# Side-chain swaps in a minibinder against a SitI3 family protein

The target is a SitI3 family protein from Archangiaceae.

Target sequence: MSLDYEFCVASDSDPQDVLNLVMAELGLTVKISRSADGNYEDVVGPGFLAYAYSMPSPVRMLYKESLDIEPKLAVHFTLSYDPVPGEWQKAVASMLRGVLAVVREEQGDAVLVFNGDYVLLLRREGHLVLDGNSGLWNPERLSLVAMPYTLEKLPTM

Starting binder sequence: DRRRRLRRRLYRFYIRFQKYKYYFYRFGNERYYREFKRVKRPFKYFLRRAYDYFRRLGDYEFAYFARDLLLFLINF

Co-folded model of the target and the binder:
């Protein structure tokens, strides 16, 4: 089973700068990899892979239509569900730390979406709302937030 | 609303395509190549239908999005 998360933010930053911010929060270094398509910057962390990209126009339109936000860049996280005890829990915590670091540093609207469908975090016009229904935001993870928020049922994409 | 549901489904395919492309080209991971090949035919069928649907509606941003993904899939 694939556990894919898209963290999207309305920012004029280069996607790689945002990825660097995430990885700096985690104490990790973005690595440059070479391929037939050129150079790529990504991070393989404990139990996750992450990369950043500029959002294509139709995807941006979907976010505007569904959530009334206009993000410009995204950080993709793939979390491993494979069973090293505790690794998945650490990977989730790592992702949330990185996401929240960007939310603290960037002022624009932001959203965390699970599998392109379920909204887990939404900041719109400076108001941070966390999804109260998914079970993602347990007390330990809420302690990571360290800024004002509400817990509400969020719409789907 | 069929239009919204199809746009979301196309987005979920885009997420998967981008991930498989990323893992395959960056890491040469044969597992992702085999997984991609396994789903290739259903994806092509969906993308052709999505293109036709959005084009008929004049939803050209999503019509061309589906077409570009189809072209990538065919050439991969």

All structures and effects described here are model predictions, plausible but untested by experiment.

## Helix 1 and the supporting helices

Trial 1 makes the binder swaps R3S and Y14Q. R3 grazes target E65, while Y14 rests on target P56 and V59. The resulting sequence is predicted to bind more loosely, so the starting design remains the running best. S3 has no stable contact and Q14 only brushes target Y53 and V59, suggesting a cost from lost aromatic packing.

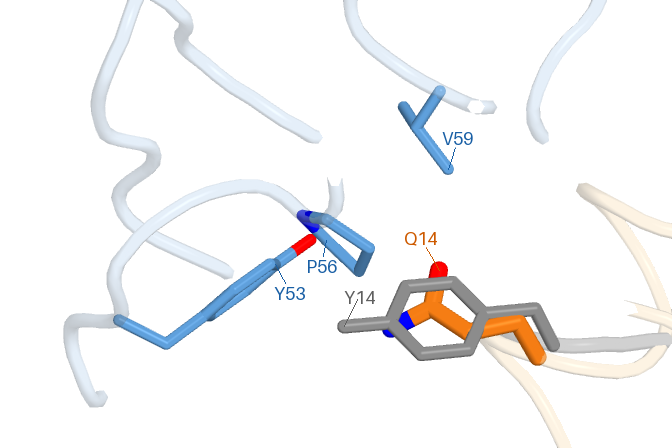
Y14Q near target Y53, P56 and V59, with the old side chain gray, the new one orange and target residues blue. In every panel, a dashed line is a polar contact in that particular model; the text goes by what most predictions agree on, which may be fewer bonds.

Trial 2 introduces Y22V. The tyrosine lies against target Y40, D42, L49 and Y51, hydrogen bonding to D42 and the E41 backbone. Predicted binding improves, and the swap is carried forward. V22 touches only target Y51, while binder Y23 gains target T78. The contacts do not explain the gain, though a smaller residue may relieve crowding.

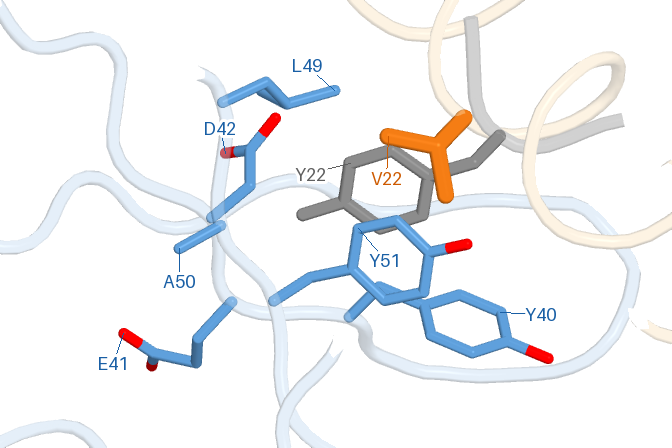
Y22V beside target Y40, D42, L49 and Y51.

Trial 3 combines R12K, F27Y, E61I and F62A. On the target, R12 skims N115 and G116, F27 covers D42, V44 and L49, E61 meets S57 and M61, and F62 meets P58. The predicted consequence is greatly weakened binding, and the set is dropped. K12 forms a salt bridge with target D117, Y27 retains only V44, and I61 touches P58 and M61. A62 loses contact, so uncovering the target proline is one possible cause.

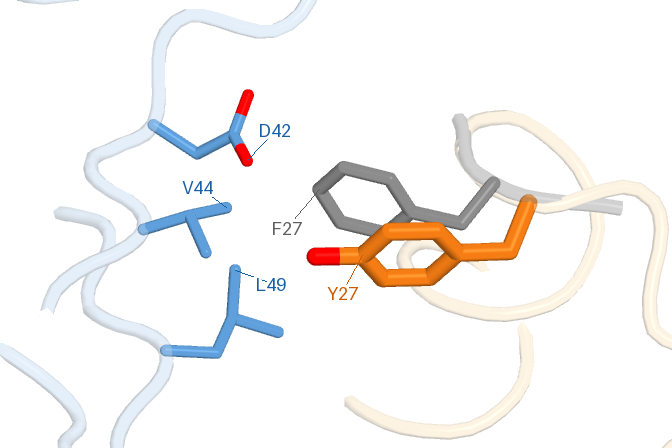
F27Y beside target D42, V44 and L49.

Trial 4 makes R31F in helix 2, where the arginine pairs with target D82. For this swap, predicted binding is steady, and the running best stands. F31 finds no lasting partner, implying that the salt bridge contributes little.

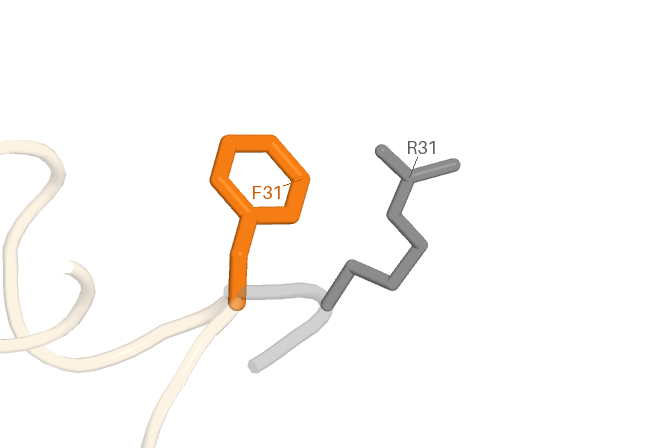
R31F with the old binder overlaid on the new pose and no target residue near enough to draw.

Trial 5 pairs R26I with E61I. R26 touches target S33 and forms a salt bridge with D42; E61 hydrogen bonds to target S57. The variant is expected to bind about as well and is not kept. I26 lies against target S33, S35 and Y40, and I61 against P58 and M61, so packing may offset the lost polar bonds.

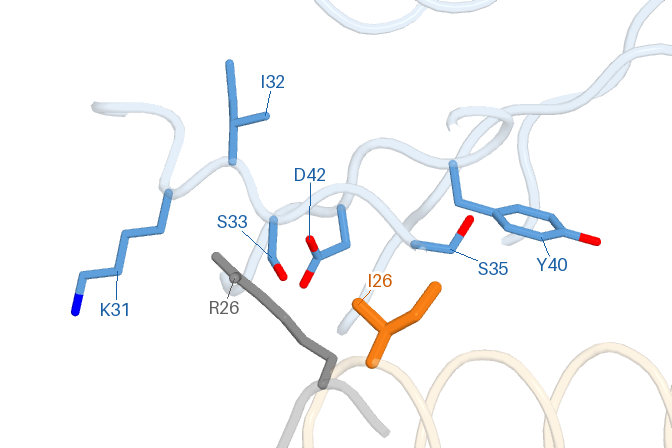
R26I among target S33, S35, Y40 and D42.

## Helix 1 across the target's helical patch and strands

Trial 6 tests R4Y, replacing an arginine that leans on target E65. Calculations indicate that it is neutral toward complex formation, and R4 stays. Y4 reaches target L62, E65, S66 and M157, hydrogen bonding to the M157 backbone. Broader contact at this end of the helix apparently adds little.

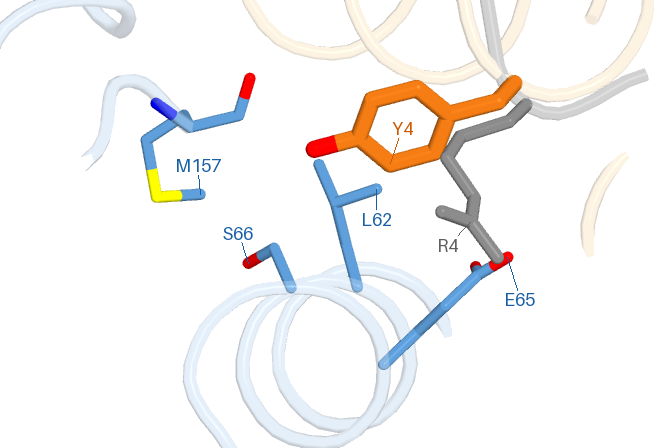
R4Y among target L62, E65, S66 and M157.

Trial 7 combines R8M, R12K, Q18N and E61L. R8 touches target L62 and M157 and pairs with D117. R12 grazes target N115 and G116, Q18 grazes Y51 and Y53, and E61 meets S57 and M61. This sequence is predicted to bind more tightly and becomes the running best.

M8 keeps target L62 and M157, while K12 takes over the D117 salt bridge. N18 settles on target Y51, and L61 on S57, P58 and M61. Matching nonpolar side chains to nonpolar surfaces while preserving the charge pair plausibly helps, although no single swap can be credited.

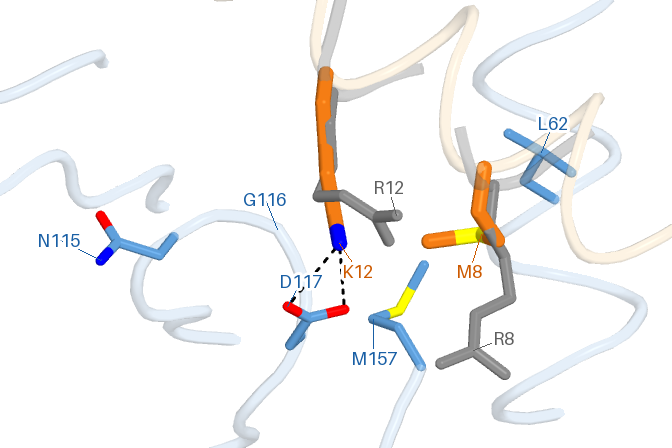
R8M and R12K near target L62, G116, D117 and M157.

Trial 8 introduces F27L, where the ring rests on target V44. Predicted binding is left essentially unchanged, and F27 stays. Leucine reaches the same valine, suggesting that this contact does not need an aromatic ring.

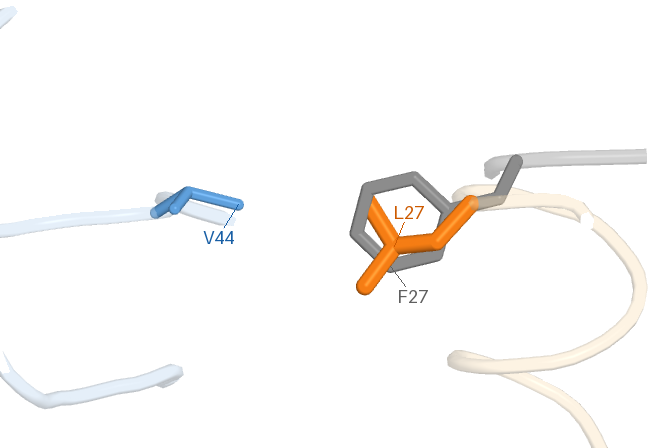
F27L beside target V44.

Trial 9 pairs Y11F with K19L. Y11 nestles against target V59, L62 and Y63, hydrogen bonding to Y63. K19 forms a salt bridge with target D4, hydrogen bonds to S2 and Y51, and touches T78. The modelled consequence is much weaker binding, and both are discarded. F11 keeps the packing without the hydrogen bond, while L19 only skims the surface. The lost polar bonds probably matter, but their shares cannot be separated.

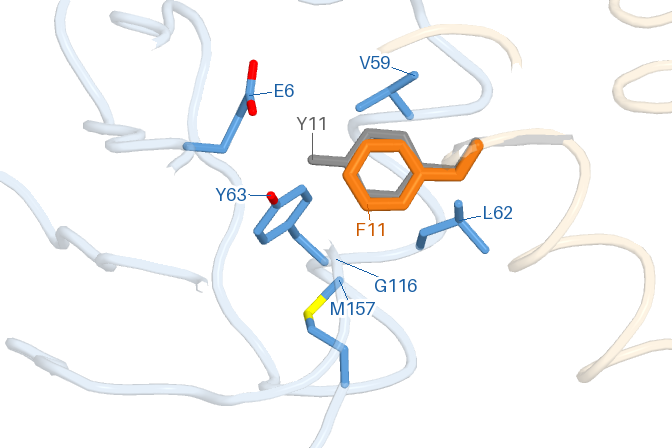
Y11F among target V59, L62 and Y63.

Trial 10 makes Y11R, K12R, Y23F and L61V. On the target, Y11 occupies the V59, L62 and Y63 patch, K12 pairs with D117, Y23 touches L49, and L61 spans S57, P58 and M61. Predicted binding is lower, and the set is dropped. R11 still hydrogen bonds to target Y63, R12 keeps D117 and F23 keeps L49, but V61 loses S57. Placing the charge of R11 in a largely nonpolar patch may be costly.

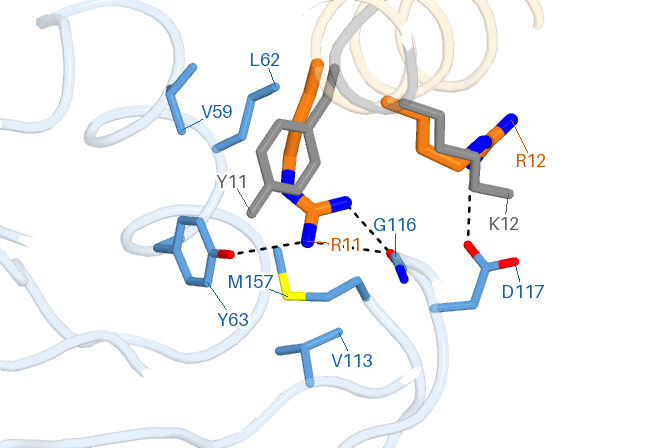
Y11R and K12R near target V59, L62, Y63, G116 and D117.

Trial 11 combines R4Y, N18D, R48E and F62W. R4 hydrogen bonds to target S66 and the M157 backbone, N18 touches Y51, and F62 touches P58 and L62; R48 has no stable partner. Calculations indicate that the set strongly disfavors complex formation, and it is rejected. Y4 trades its bond to target M157 for packing, while the other positions are unchanged in their contacts. These differences explain little, but added negative charge may suit this acidic target surface poorly.

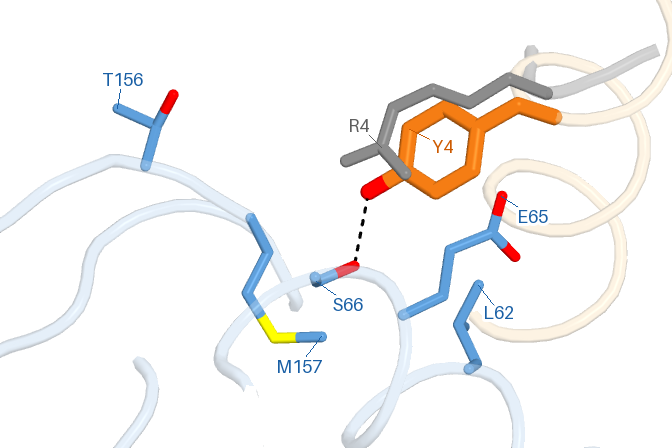
R4Y near target L62, S66 and M157.

## Contacts around the target's loops and prolines

Trial 12 pairs I15L with R26G. I15 touches target E6, while R26 pairs with target D42, touches V44 and sits near the like-charged K31. The variant is expected to bind about the same and is not adopted. L15 retains target E6, and G26 makes a backbone hydrogen bond with S33. The arginine appears dispensable.

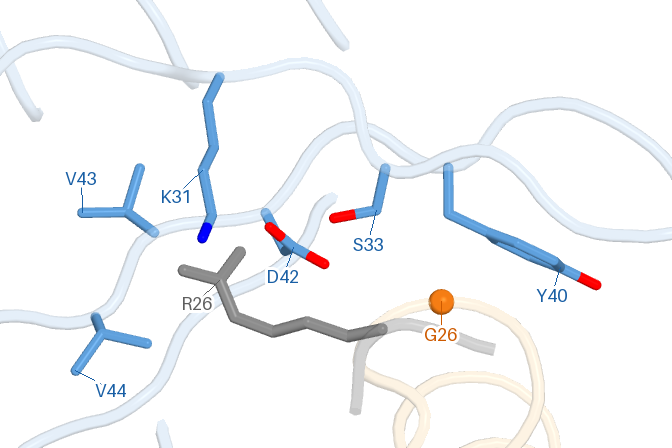
R26G near target K31, S33, D42 and V44.

Trial 13 makes R4Y, Y11V, Y25V and F72Y. On the target, R4 bonds to S66 and M157, Y11 bonds to Y63, Y25 rests on S35 and Y40, and F72 meets D37. This sequence is predicted to bind far more loosely and is set aside. Y4 keeps target S66, but V25 and Y72 lose contact, and V11 reaches V59 and L62 without Y63. Underfilling that patch is one likely contributor.

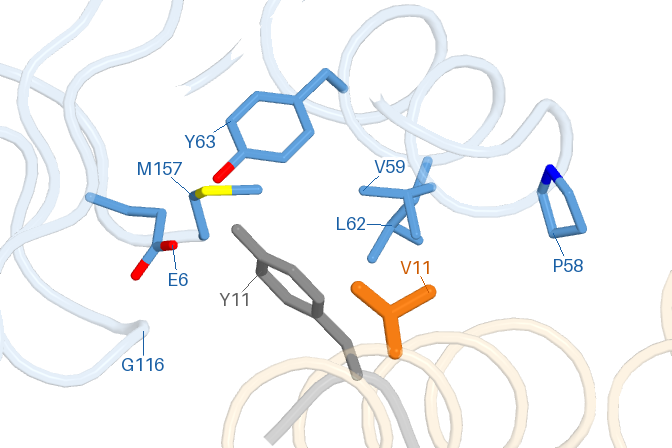
Y11V among target V59, L62 and Y63.

Trial 14 introduces R26Q and F65Y, where R26 pairs with target D42 and F65 covers P58 and V59. Predicted binding is sharply weakened, and neither is kept. Q26 makes no stable contact, Y65 adds target P56, and binder Y25 loses target S35 and Y40. Since other replacements of R26 are tolerated, the new hydroxyl beside a nonpolar surface is the likelier cause, though it is not tested alone.

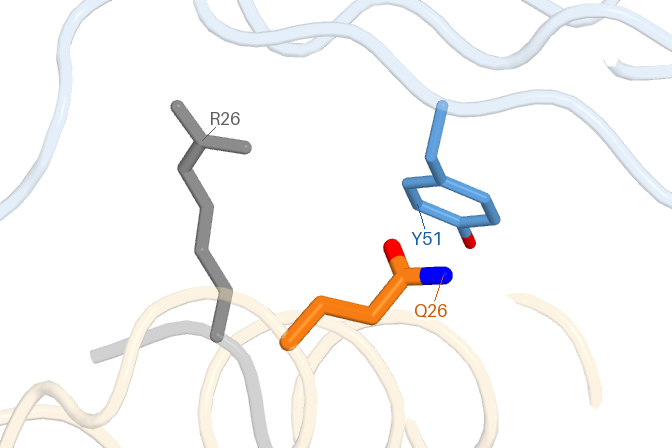
R26Q with target Y51, the old binder overlaid on the new pose.

## Helices 1 and 3 along the target's helical face

Trial 15 pairs R7K with F72L. R7 touches target L62 and forms a salt bridge with E65; F72 meets target D37. Predicted binding is higher, and both swaps join the running best. K7 keeps both contacts, L72 has no lasting partner, and binder F62 shifts from target L62 to M61. The contacts offer no clear reason for the gain.

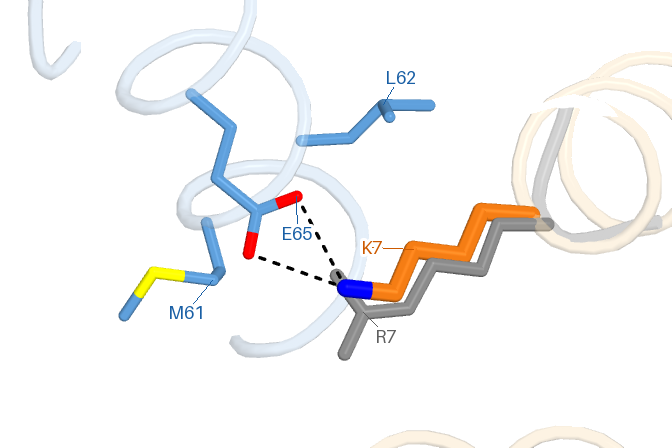
R7K beside target M61, L62 and E65.

Trial 16 combines R4Y and F62W. R4 bonds to target S66 and M157, and F62 rests on P58 and M61. Calculations indicate a neutral effect on complex formation, so the running best stands. Y4 keeps the bond to target S66 and adds packing, while W62 covers P58 and L62. This tolerance points toward N18D or R48E as the liability in trial 11, although the background differs.

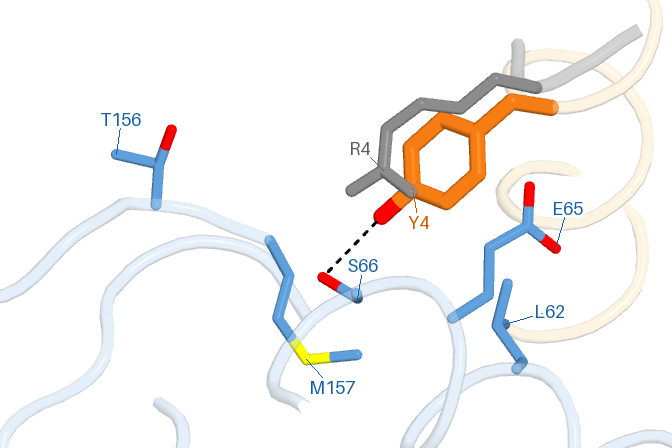
R4Y among target L62, E65, S66 and M157.

Trial 17 applies I15L and R26G to the updated running best, in which I15 touches target E6 and R26 pairs with D42. The variant is expected to bind about equally and is not retained. L15 keeps target E6 and G26 has no stable contact, again suggesting that this salt bridge is optional.

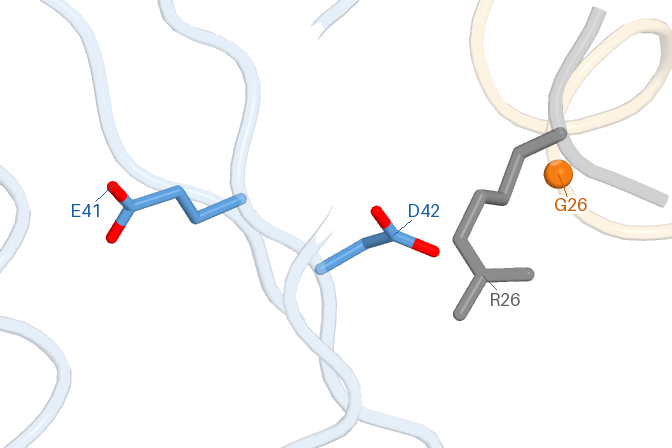
R26G beside target E41 and D42.

Trial 18 makes R4F, Y11F, K19L and L61I. On the target, R4 bonds to S66 and M157, Y11 to Y63, and K19 to S2, D4 and Y51, while L61 spans S57, P58 and M61. This sequence is predicted to bind far more loosely and is discarded. The model cannot place it reliably, so its contacts are unknown. Y11F and K19L also appear in trial 9, consistent with a need for polar groups at one or both positions.

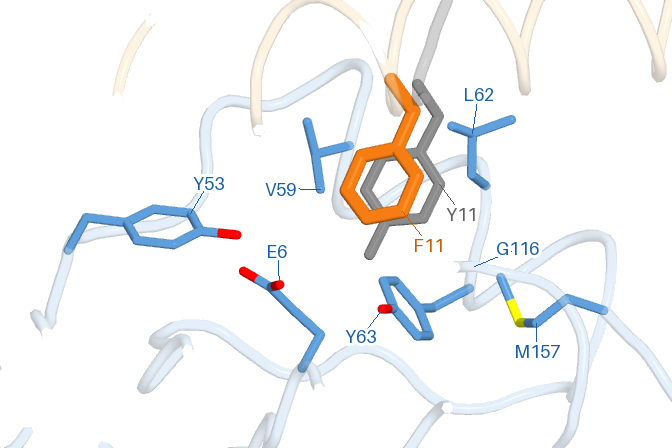
Y11F near target V59, L62 and Y63.

## The interface as a whole

The best design comes from trial 15 and carries R7K, R8M, R12K, Q18N, Y22V, E61L and F72L. It is predicted to bind far better than the start, with a confidently modelled interface.

Final binder sequence: DRRRRLKMRLYKFYIRFNKYKVYFYRFGNERYYREFKRVKRPFKYFLRRAYDYFRRLGDYLFAYFARDLLLLLINF

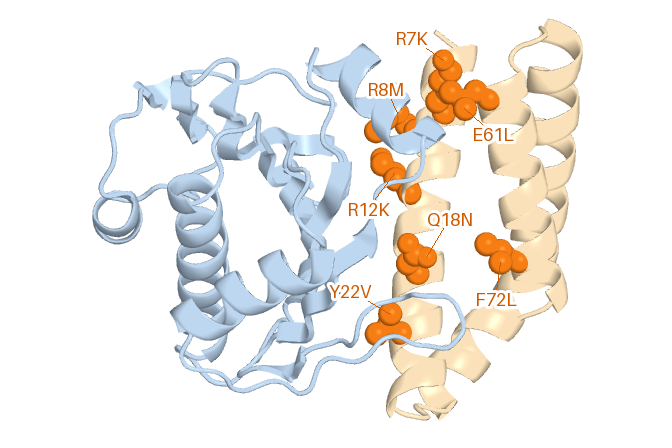
The final complex, with the target pale blue, the binder pale orange and side chains that differ from the start as orange spheres.

The predictions favor a first helix that combines nonpolar packing with well-placed polar groups. Binder Y11 supplies a ring and a hydroxyl to target V59, L62 and Y63, flanked by aromatic Y14 and nonpolar M8. Binder lysines 7, 12 and 19 meet target E65, D117 and D4, respectively. At position 22, compact valine is preferred to tyrosine, the only gain traced to a single swap. In helix 3, nonpolar L61, F62 and F65 surround target P58.

Binder positions 4, 15, 26, 27 and 31 accept some substitutions without predicted benefit. On the evidence of combined swaps, the predictions favor avoiding small or charged residues at 11, joint removal of the polar groups at 11 and 19, loss of the rings at 14 and 62, a hydroxyl at 65, and added acidic residues at 18 and 48.